Side-chain changes in a nanobody designed against Acidipropionibacterium immunity protein 51

The starting design was a 124-residue nanobody (VHH), set against a mostly helical surface of immunity protein 51 from an Acidipropionibacterium polymorphic toxin system. All structures and changes in binding were predicted by computation, and none was confirmed by measurement.

Target sequence: MTEPITVIDFDGGSSVNFDAGTHPADTAVRAAGHEPNGYFWEGLVQYAFPGAEALEMDSEADMFSATGDRAVLEKLAPWLDALLADPDRVSALISQADSDGVEFDD

Starting binder sequence: QVQLVESGGGLVQPGGSLRLSCAASGFTFDLYNMNWVRQPPGKGLEWVSAIDSLLSWTYYADSVEGRFTIIRDNDKKMVYLQMTSLKTEDTAVYYCARVKYALEFRNADATKPEGQGTQVTVSS

Structure prediction before any mutation:
Amino acid sequence: MTEPITVIDFDGGSSVNFDAGTHPADTAVRAAGHEPNGYFWEGLVQYAFPGAEALEMDSEADMFSATGDRAVLEKLAPWLDALLADPDRVSALISQADSDGVEFDD
Amino acid sequence: QVQLVESGGGLVQPGGSLRLSCAASGFTFDLYNMNWVRQPPGKGLEWVSAIDSLLSWTYYADSVEGRFTIIRDNDKKMVYLQMTSLKTEDTAVYYCARVKYALEFRNADATKPEGQGTQVTVSS
């Protein structure tokens, strides 16, 4: 549950993945009226992570998944670790995204 | 209500240095990624640099990487741009801006400056 998110190398590329629904920040997502599934986290990363434009998202309901340049993924992994562990931060980011007109596919 | 006040610009010779400042108020500064963009004379906005809100990762346009450094101070609600090895092509009005959407973060056309900017003129 608390294992660090890491970059995974495979034949043909690199990825960052994590299981949805198992993180402290999930409580903030549900309290905001969203479902903490892979699609929600995809939307939040696209809104808030400055490297997101260089990533290809391939998430499912039960898993976040991003592929792309290894250097960008090496930044994403610790960024997600910090975000997923911080319900107050996630709650504030959702409020910010709502005020900016962002819609989540959760 | 949102205010971003840029300062620190001036006239310098090529090879010189300047430090720009951006004072923020009227929003929750710690939650926003922050950009520097610039508008050269007679041209549109160009993206220069950014700093993320969570871990303070920094990003730079190719034309300024290695010469410019972006810094944020959340306690003081300030963003800085330390510029060195300035060139005549760095002449522009510089603006700080909030990054509204990370997918548009390097896209200066999607950035809407909220302050008056600060003039940097690099001339021999």

Numbering runs sequentially along each chain and follows no antibody scheme. In the binder's first loop, Asp30, Leu31 and Tyr32 lay along target Arg89, Ala92 and Gln96, while Asn33 hydrogen-bonded to the backbone of target Ala48. In the second, Asp52 and Ser53 hydrogen-bonded to target Trp79 and Arg89 respectively, and Leu54 and Leu55 covered the patch around that tryptophan. In the third, Ala102 and Leu103 paired backbone to backbone with target Tyr47 and Gln46, and Arg106 formed a salt bridge with target Glu53.

1. Binding was modelled for the p.Ser56Asp + p.Leu103Ile + p.Ala110Ser mutant, and the result was a large gain over the starting design. Like leucine, Ile103 bonded to the backbone of target Gln46 and rested against target Gln46, Ala52 and Glu53. Binder positions 56 and 110 had no lasting contact before or after. Elsewhere, binder Tyr59 gained a hydrogen bond to the target Gly51 backbone, and binder Ala102 reached target Pro50. The contacts did not reveal which mutation mattered. All three were carried forward in the current lead.

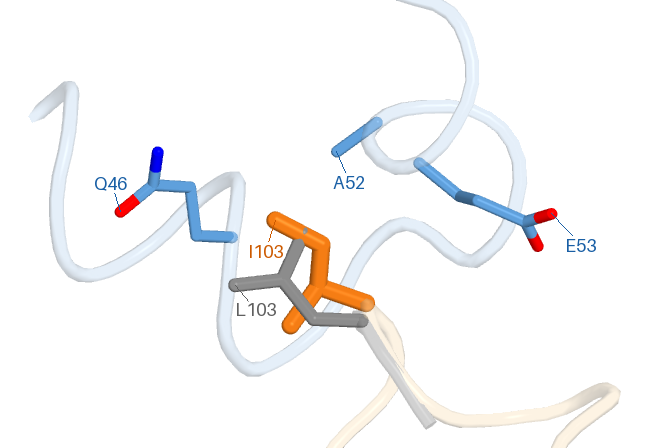
The p.Leu103Ile site beside target Gln46, Ala52 and Glu53, with the old side chain gray, the new one orange and target residues blue. These views use one predicted model apiece and draw its polar contacts as dashes; some don't hold up in repeat predictions, and the text doesn't count them.

2. Predicted affinity after p.Asn33Val + p.Tyr59Met + p.Arg106Gln stood below that of the current lead. Val33 and Met59 still touched target Pro50, but lacked the polar groups that had bonded to the target backbone at Ala48 and Gly51. Neutral Gln106 gave up the salt bridge to target Glu53, and binder Trp57 and Thr58 lost their bonds to target Lys75. Extra packing by binder Leu31 and Trp57 apparently could not compensate.

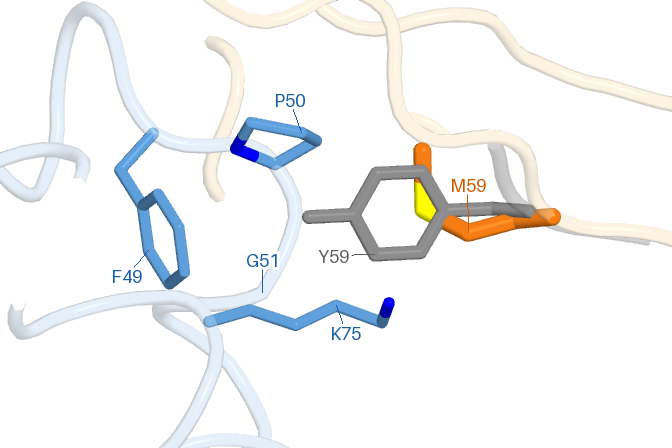
The p.Tyr59Met site with target Phe49, Pro50, Gly51 and Lys75.

3. The binder was changed by p.Ala102Leu + p.Phe105Ile. What followed for predicted binding was severe impairment. Binder Ala102 had fitted against target Ala48, Phe49 and Pro50, and Phe105 against target Pro50 and Glu53. The mutant could not be placed reliably on the target. Leucine may have been too bulky for a site where the two backbones met, although the aromatic ring at 105 was removed too.

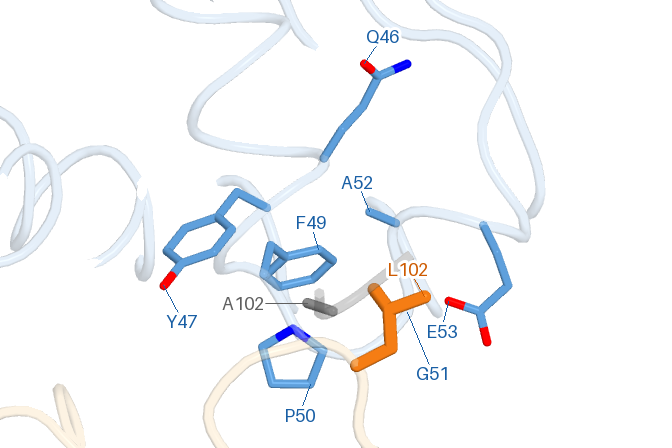
The p.Ala102Leu site with target Gln46, Tyr47 and Phe49 through Glu53.

4. For the p.Asn33Asp + p.Ile103Asp mutant, the computed result was a large loss of binding relative to the current lead. No dependable docking emerged, so only the old contacts offered clues. Aspartate lacks the amide with which binder Asn33 probably donated its bond to target Ala48. At 103, it would put a negative charge where a hydrophobic side chain had lain against target Glu53.

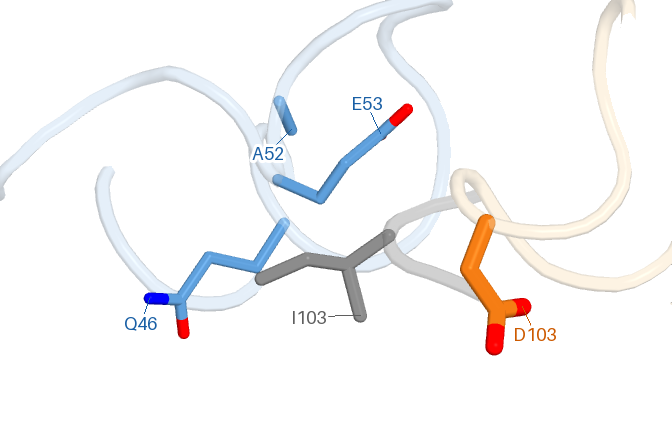
The p.Ile103Asp site with target Gln46, Ala52 and Glu53.

5. Expected affinity after p.Tyr32His + p.Tyr101Asn stood far below that of the current lead. His32 stayed against target Gln96 and added a hydrogen bond to it. Tyr101 had rested on target Tyr47 and Val102, whereas the smaller Asn101 only grazed target Gln46 and Tyr47. Binder Tyr59 also let go of target Gly51, and binder Lys100 of target Asp100. These losses plausibly outweighed the new bond.

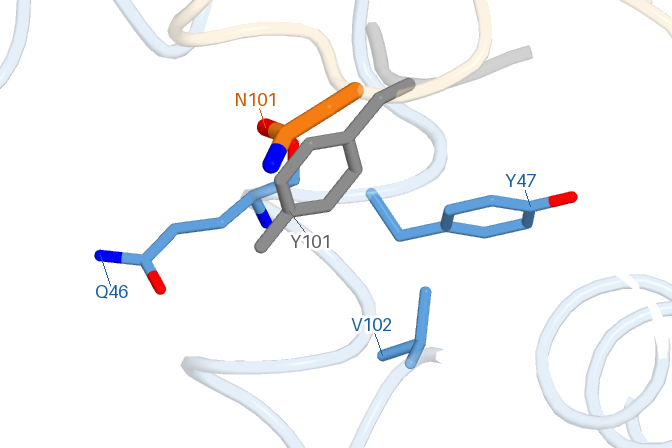
The p.Tyr101Asn site with target Gln46, Tyr47 and Val102.

6. The binder received p.Leu54Phe + p.Lys100Tyr, and modelled binding was greatly impaired. Phe54 met the same target residues as leucine: Trp79, Ala82, Leu83 and Arg89. Tyr100 merely brushed target Tyr47 and Asp100, where lysine had lain against the aspartate, and binder Leu31 slipped off target Arg89. Removing a positive charge beside an acid may have hurt, as may fitting a rigid ring into the leucine's place.

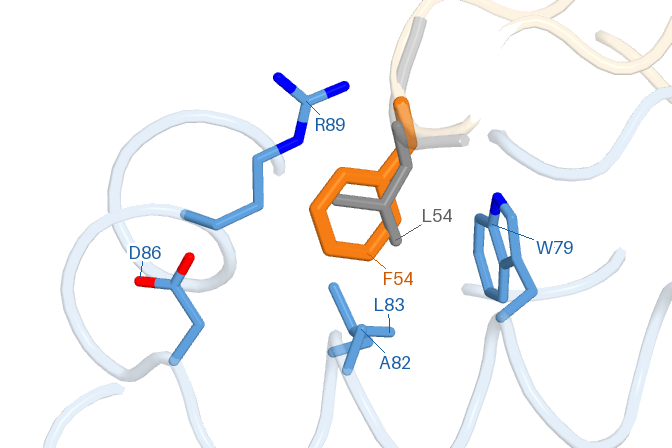
The p.Leu54Phe site with target Trp79, Ala82, Leu83, Asp86 and Arg89.

7. Binding was computed for the p.Tyr32Arg + p.Asp109Gly mutant, and the result was a large gain over the current lead. Arg32 kept the contact with target Gln96, and its long, positive side chain added a salt bridge to target Asp100. Binder Leu31 also reached target Leu93. The bridge was the likeliest explanation, though position 109, which made no stable contact in either form, could have acted indirectly. Both mutations joined the current lead.

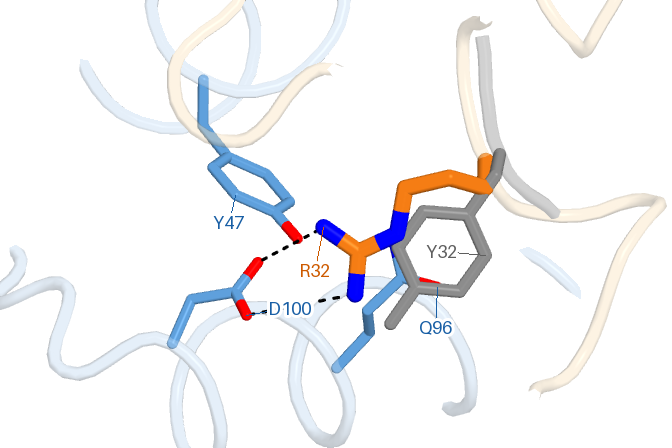
The p.Tyr32Arg site with target Tyr47, Gln96 and Asp100.

8. Modelled affinity after p.Leu31Gln + p.Leu54Phe + p.Leu55Val stood far below that of the current lead. Leu31 had covered target Arg89, Ala92 and Leu93, which polar Gln31 only skimmed. The shorter Val55 lost target Pro78 and scarcely reached Trp79, while Phe54 kept the leucine's partners. Bonds from binder Asp30 to target Arg89 and binder Asp52 to target Trp79 also disappeared. Poorer coverage of this largely hydrophobic patch was a reasonable explanation.

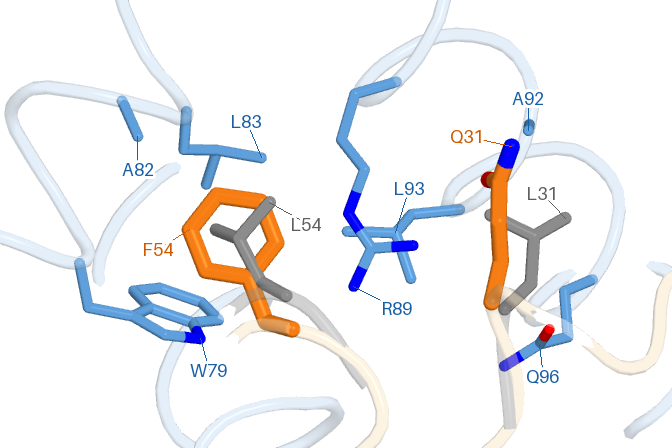
The p.Leu54Phe and p.Leu31Gln sites with target Trp79, Ala82, Leu83, Arg89, Ala92, Leu93 and Gln96.

9. The binder was changed by p.Asn33Pro + p.Trp57Tyr + p.Ile103Lys. The predicted consequence was strongly impaired binding. Pro33 lost the bond to target Ala48, whereas Lys103 preserved the isoleucine's contacts and Tyr57 added target Phe49 and Trp79. Binder Arg32, though unmutated, abandoned target Gln96 and Asp100 for Tyr47, and binder Leu31 lost its bond to target Gln96. Proline may have reshaped the first loop.

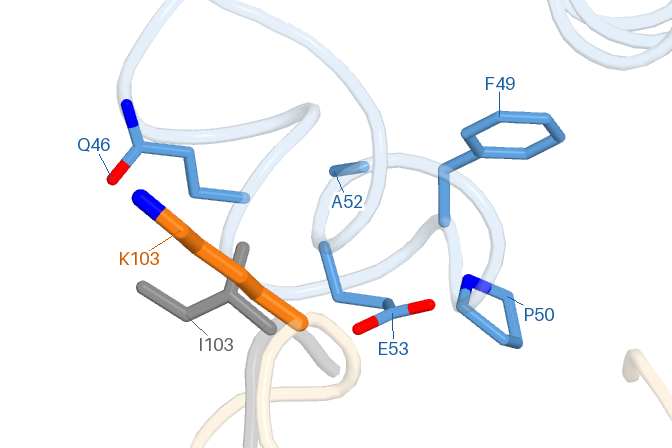
The p.Ile103Lys site with target Gln46, Phe49, Pro50, Ala52 and Glu53.

10. For the p.Arg32Thr + p.Asn33His + p.Thr58Arg mutant, the prediction was a large loss of binding against the current lead. Its position on the target was uncertain. Short, neutral threonine could not replace the salt bridge to target Asp100, and histidine may have fitted poorly beside target Ala48 and Pro50. Thr58 had bonded to target Lys75 through its own backbone, so the effect of that side-chain change was harder to judge.

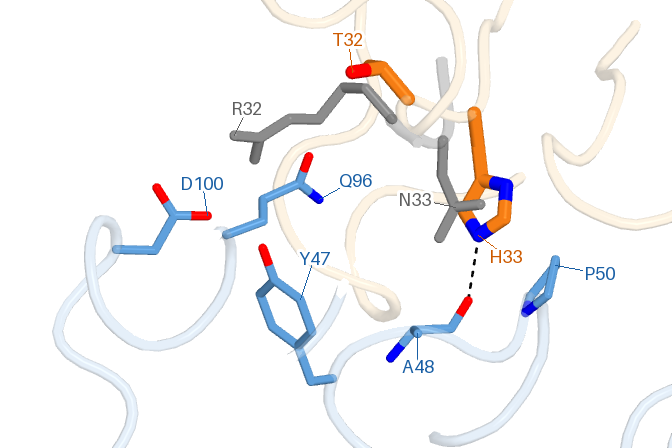
The p.Asn33His and p.Arg32Thr sites with target Tyr47, Ala48, Pro50, Gln96 and Asp100.

11. Computed affinity after p.Asn33Glu + p.Asp52Met + p.Ser53Asp stood far below that of the current lead. The original binder residues had hydrogen-bonded to target Ala48, Trp79 and Arg89 respectively, and the mutant gave no trustworthy complex. An aspartate near target Arg89 might look attractive, but any benefit was presumably overwhelmed by disturbing several short polar side chains at once.

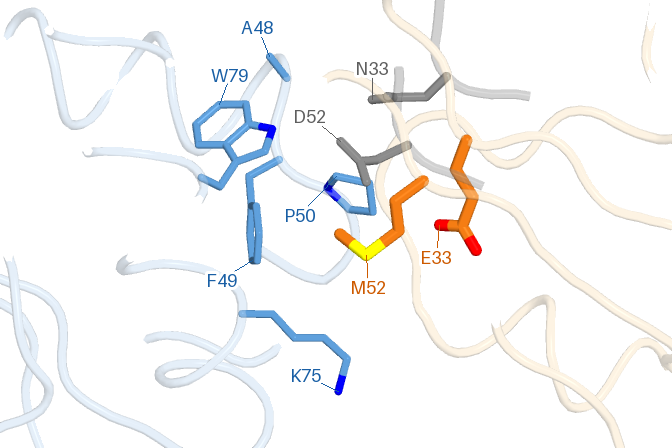
The p.Asp52Met and p.Asn33Glu sites with target Ala48, Phe49, Pro50, Lys75 and Trp79.

12. The binder received p.Ala102Leu + p.Phe105Asn, and a steep decline in predicted binding followed. Ala102 had nestled against target Tyr47 through Pro50, and Phe105 against target Pro50 and Glu53. Neither replacement held a contact, and the backbone pairing with target Tyr47 was gone. Together with mutant 3, this suggested little room at binder position 102, although both mutants also lacked Phe105.

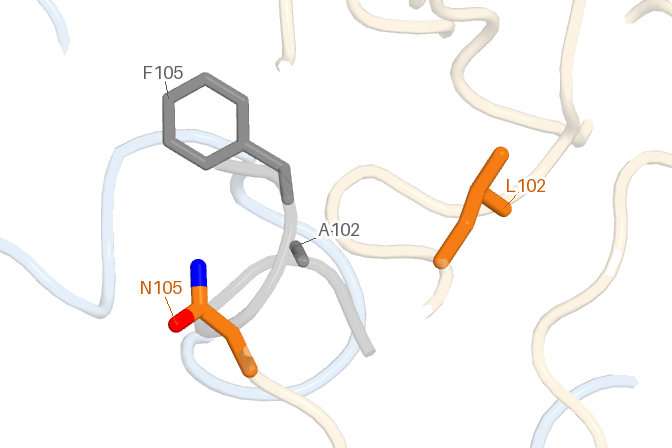
The p.Ala102Leu and p.Phe105Asn sites, with the old binder superimposed on the new pose.

13. Binding was modelled for the p.Lys100Ser + p.Tyr101Met + p.Phe105Tyr mutant, and the result was a large loss relative to the current lead. Lys100 had touched target Asp100, Tyr101 target Val102, and Phe105 target Pro50 and Glu53. None of the replacements stayed in contact, and binder Ala102 lost its backbone bond to target Tyr47. The original side chains may together have held the third loop in place.

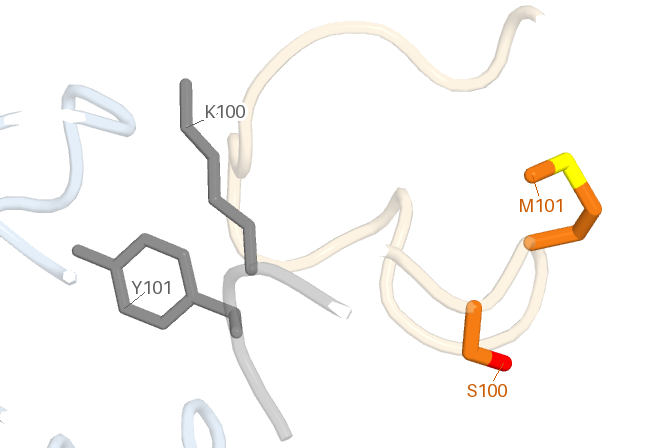
The p.Tyr101Met and p.Lys100Ser sites, with the old binder overlaid on the new pose.

14. Predicted affinity after p.Arg32Tyr + p.Trp57Phe stood far below that of the current lead. Restoring Tyr32 kept the contact with target Gln96 but removed the salt bridge to target Asp100. Phe57 still lay against target Lys75 but, lacking the indole NH, no longer bonded to its backbone. Binder Tyr59 also lost target Gly51. The outcome supported a role for Arg32 without isolating it.

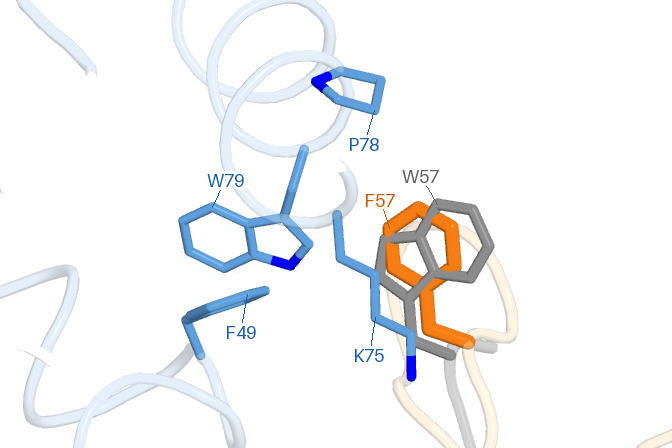
The p.Trp57Phe site with target Phe49, Lys75, Pro78 and Trp79.

15. The binder was changed by p.Arg32Asn + p.Lys100Asn + p.Arg106Asn. What followed for computed binding was impairment. Asn32 hydrogen-bonded to target Gln96, but Asn100 and Asn106 found no lasting partner, and the salt bridges to target Asp100 and Glu53 vanished. The backbone bond between binder Ala102 and target Tyr47 was among further losses. Short, neutral amides seemed poor substitutes for long, positive side chains facing acids.

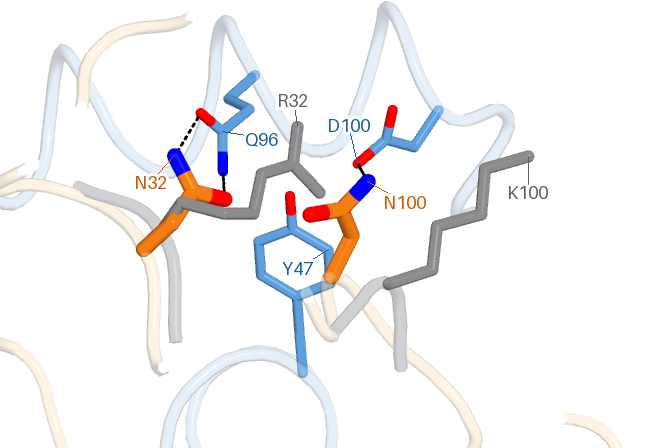
The p.Arg32Asn and p.Lys100Asn sites with target Tyr47, Gln96 and Asp100.

16. For the p.Asn33Phe + p.Leu54Arg + p.Tyr59Phe mutant, the expected result was a large loss of binding relative to the current lead. No convincing bound arrangement was found. The phenylalanines lacked the groups that had bonded to the target backbone at Ala48 and Gly51. Arg54 would also bring a charge into a hydrophobic site beside the like-charged target Arg89. Any of these could have contributed.

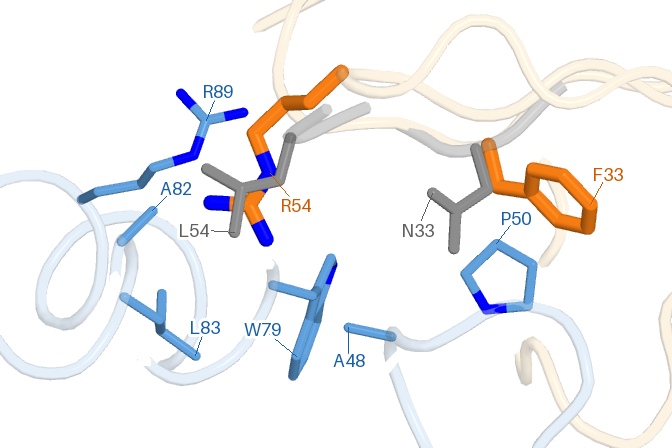
The p.Leu54Arg and p.Asn33Phe sites with target Ala48, Pro50, Trp79, Ala82, Leu83 and Arg89.

The best design overall was mutant 7, which carried p.Tyr32Arg + p.Ser56Asp + p.Leu103Ile + p.Asp109Gly + p.Ala110Ser. It was predicted to bind far better than the starting design, and its interface was modelled with confidence.

Final binder sequence: QVQLVESGGGLVQPGGSLRLSCAASGFTFDLRNMNWVRQPPGKGLEWVSAIDSLLDWTYYADSVEGRFTIIRDNDKKMVYLQMTSLKTEDTAVYYCARVKYAIEFRNAGSTKPEGQGTQVTVSS

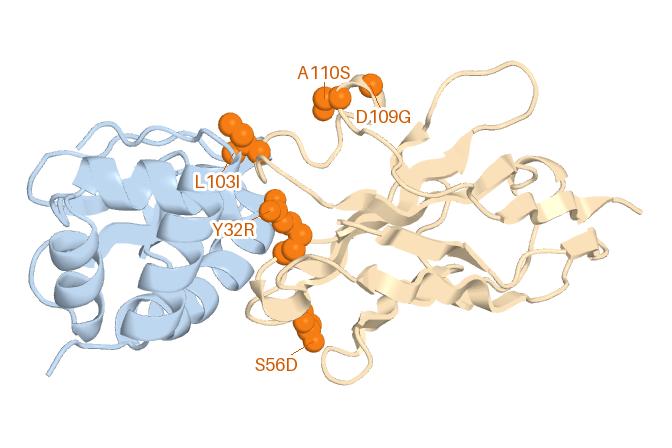
The whole final complex, with the target pale blue, the binder pale orange and side chains that differ from the start as orange spheres.

The predictions favored a binder that met the target's acids with long, positive side chains: Arg32 and Lys100 at target Asp100, and Arg106 at target Glu53. They favored leucines at binder positions 31, 54 and 55 over the helical surface between target Pro78 and Leu93. Hydrogen bonds came from short polar residues at binder 33, 52 and 53, and from the aromatic donors Trp57 and Tyr59. The third loop did best with small Ala102 and hydrophobic Ile103 paired to the target backbone, flanked by aromatic Tyr101 and Phe105.

The predictions disfavored mutants that replaced binder Asn33, enlarged position 102, put a charge at 103, placed a ring or a positive charge at 54, or stripped away the basic side chains. Because every mutant combined mutations, each of these preferences remained an inference about its position.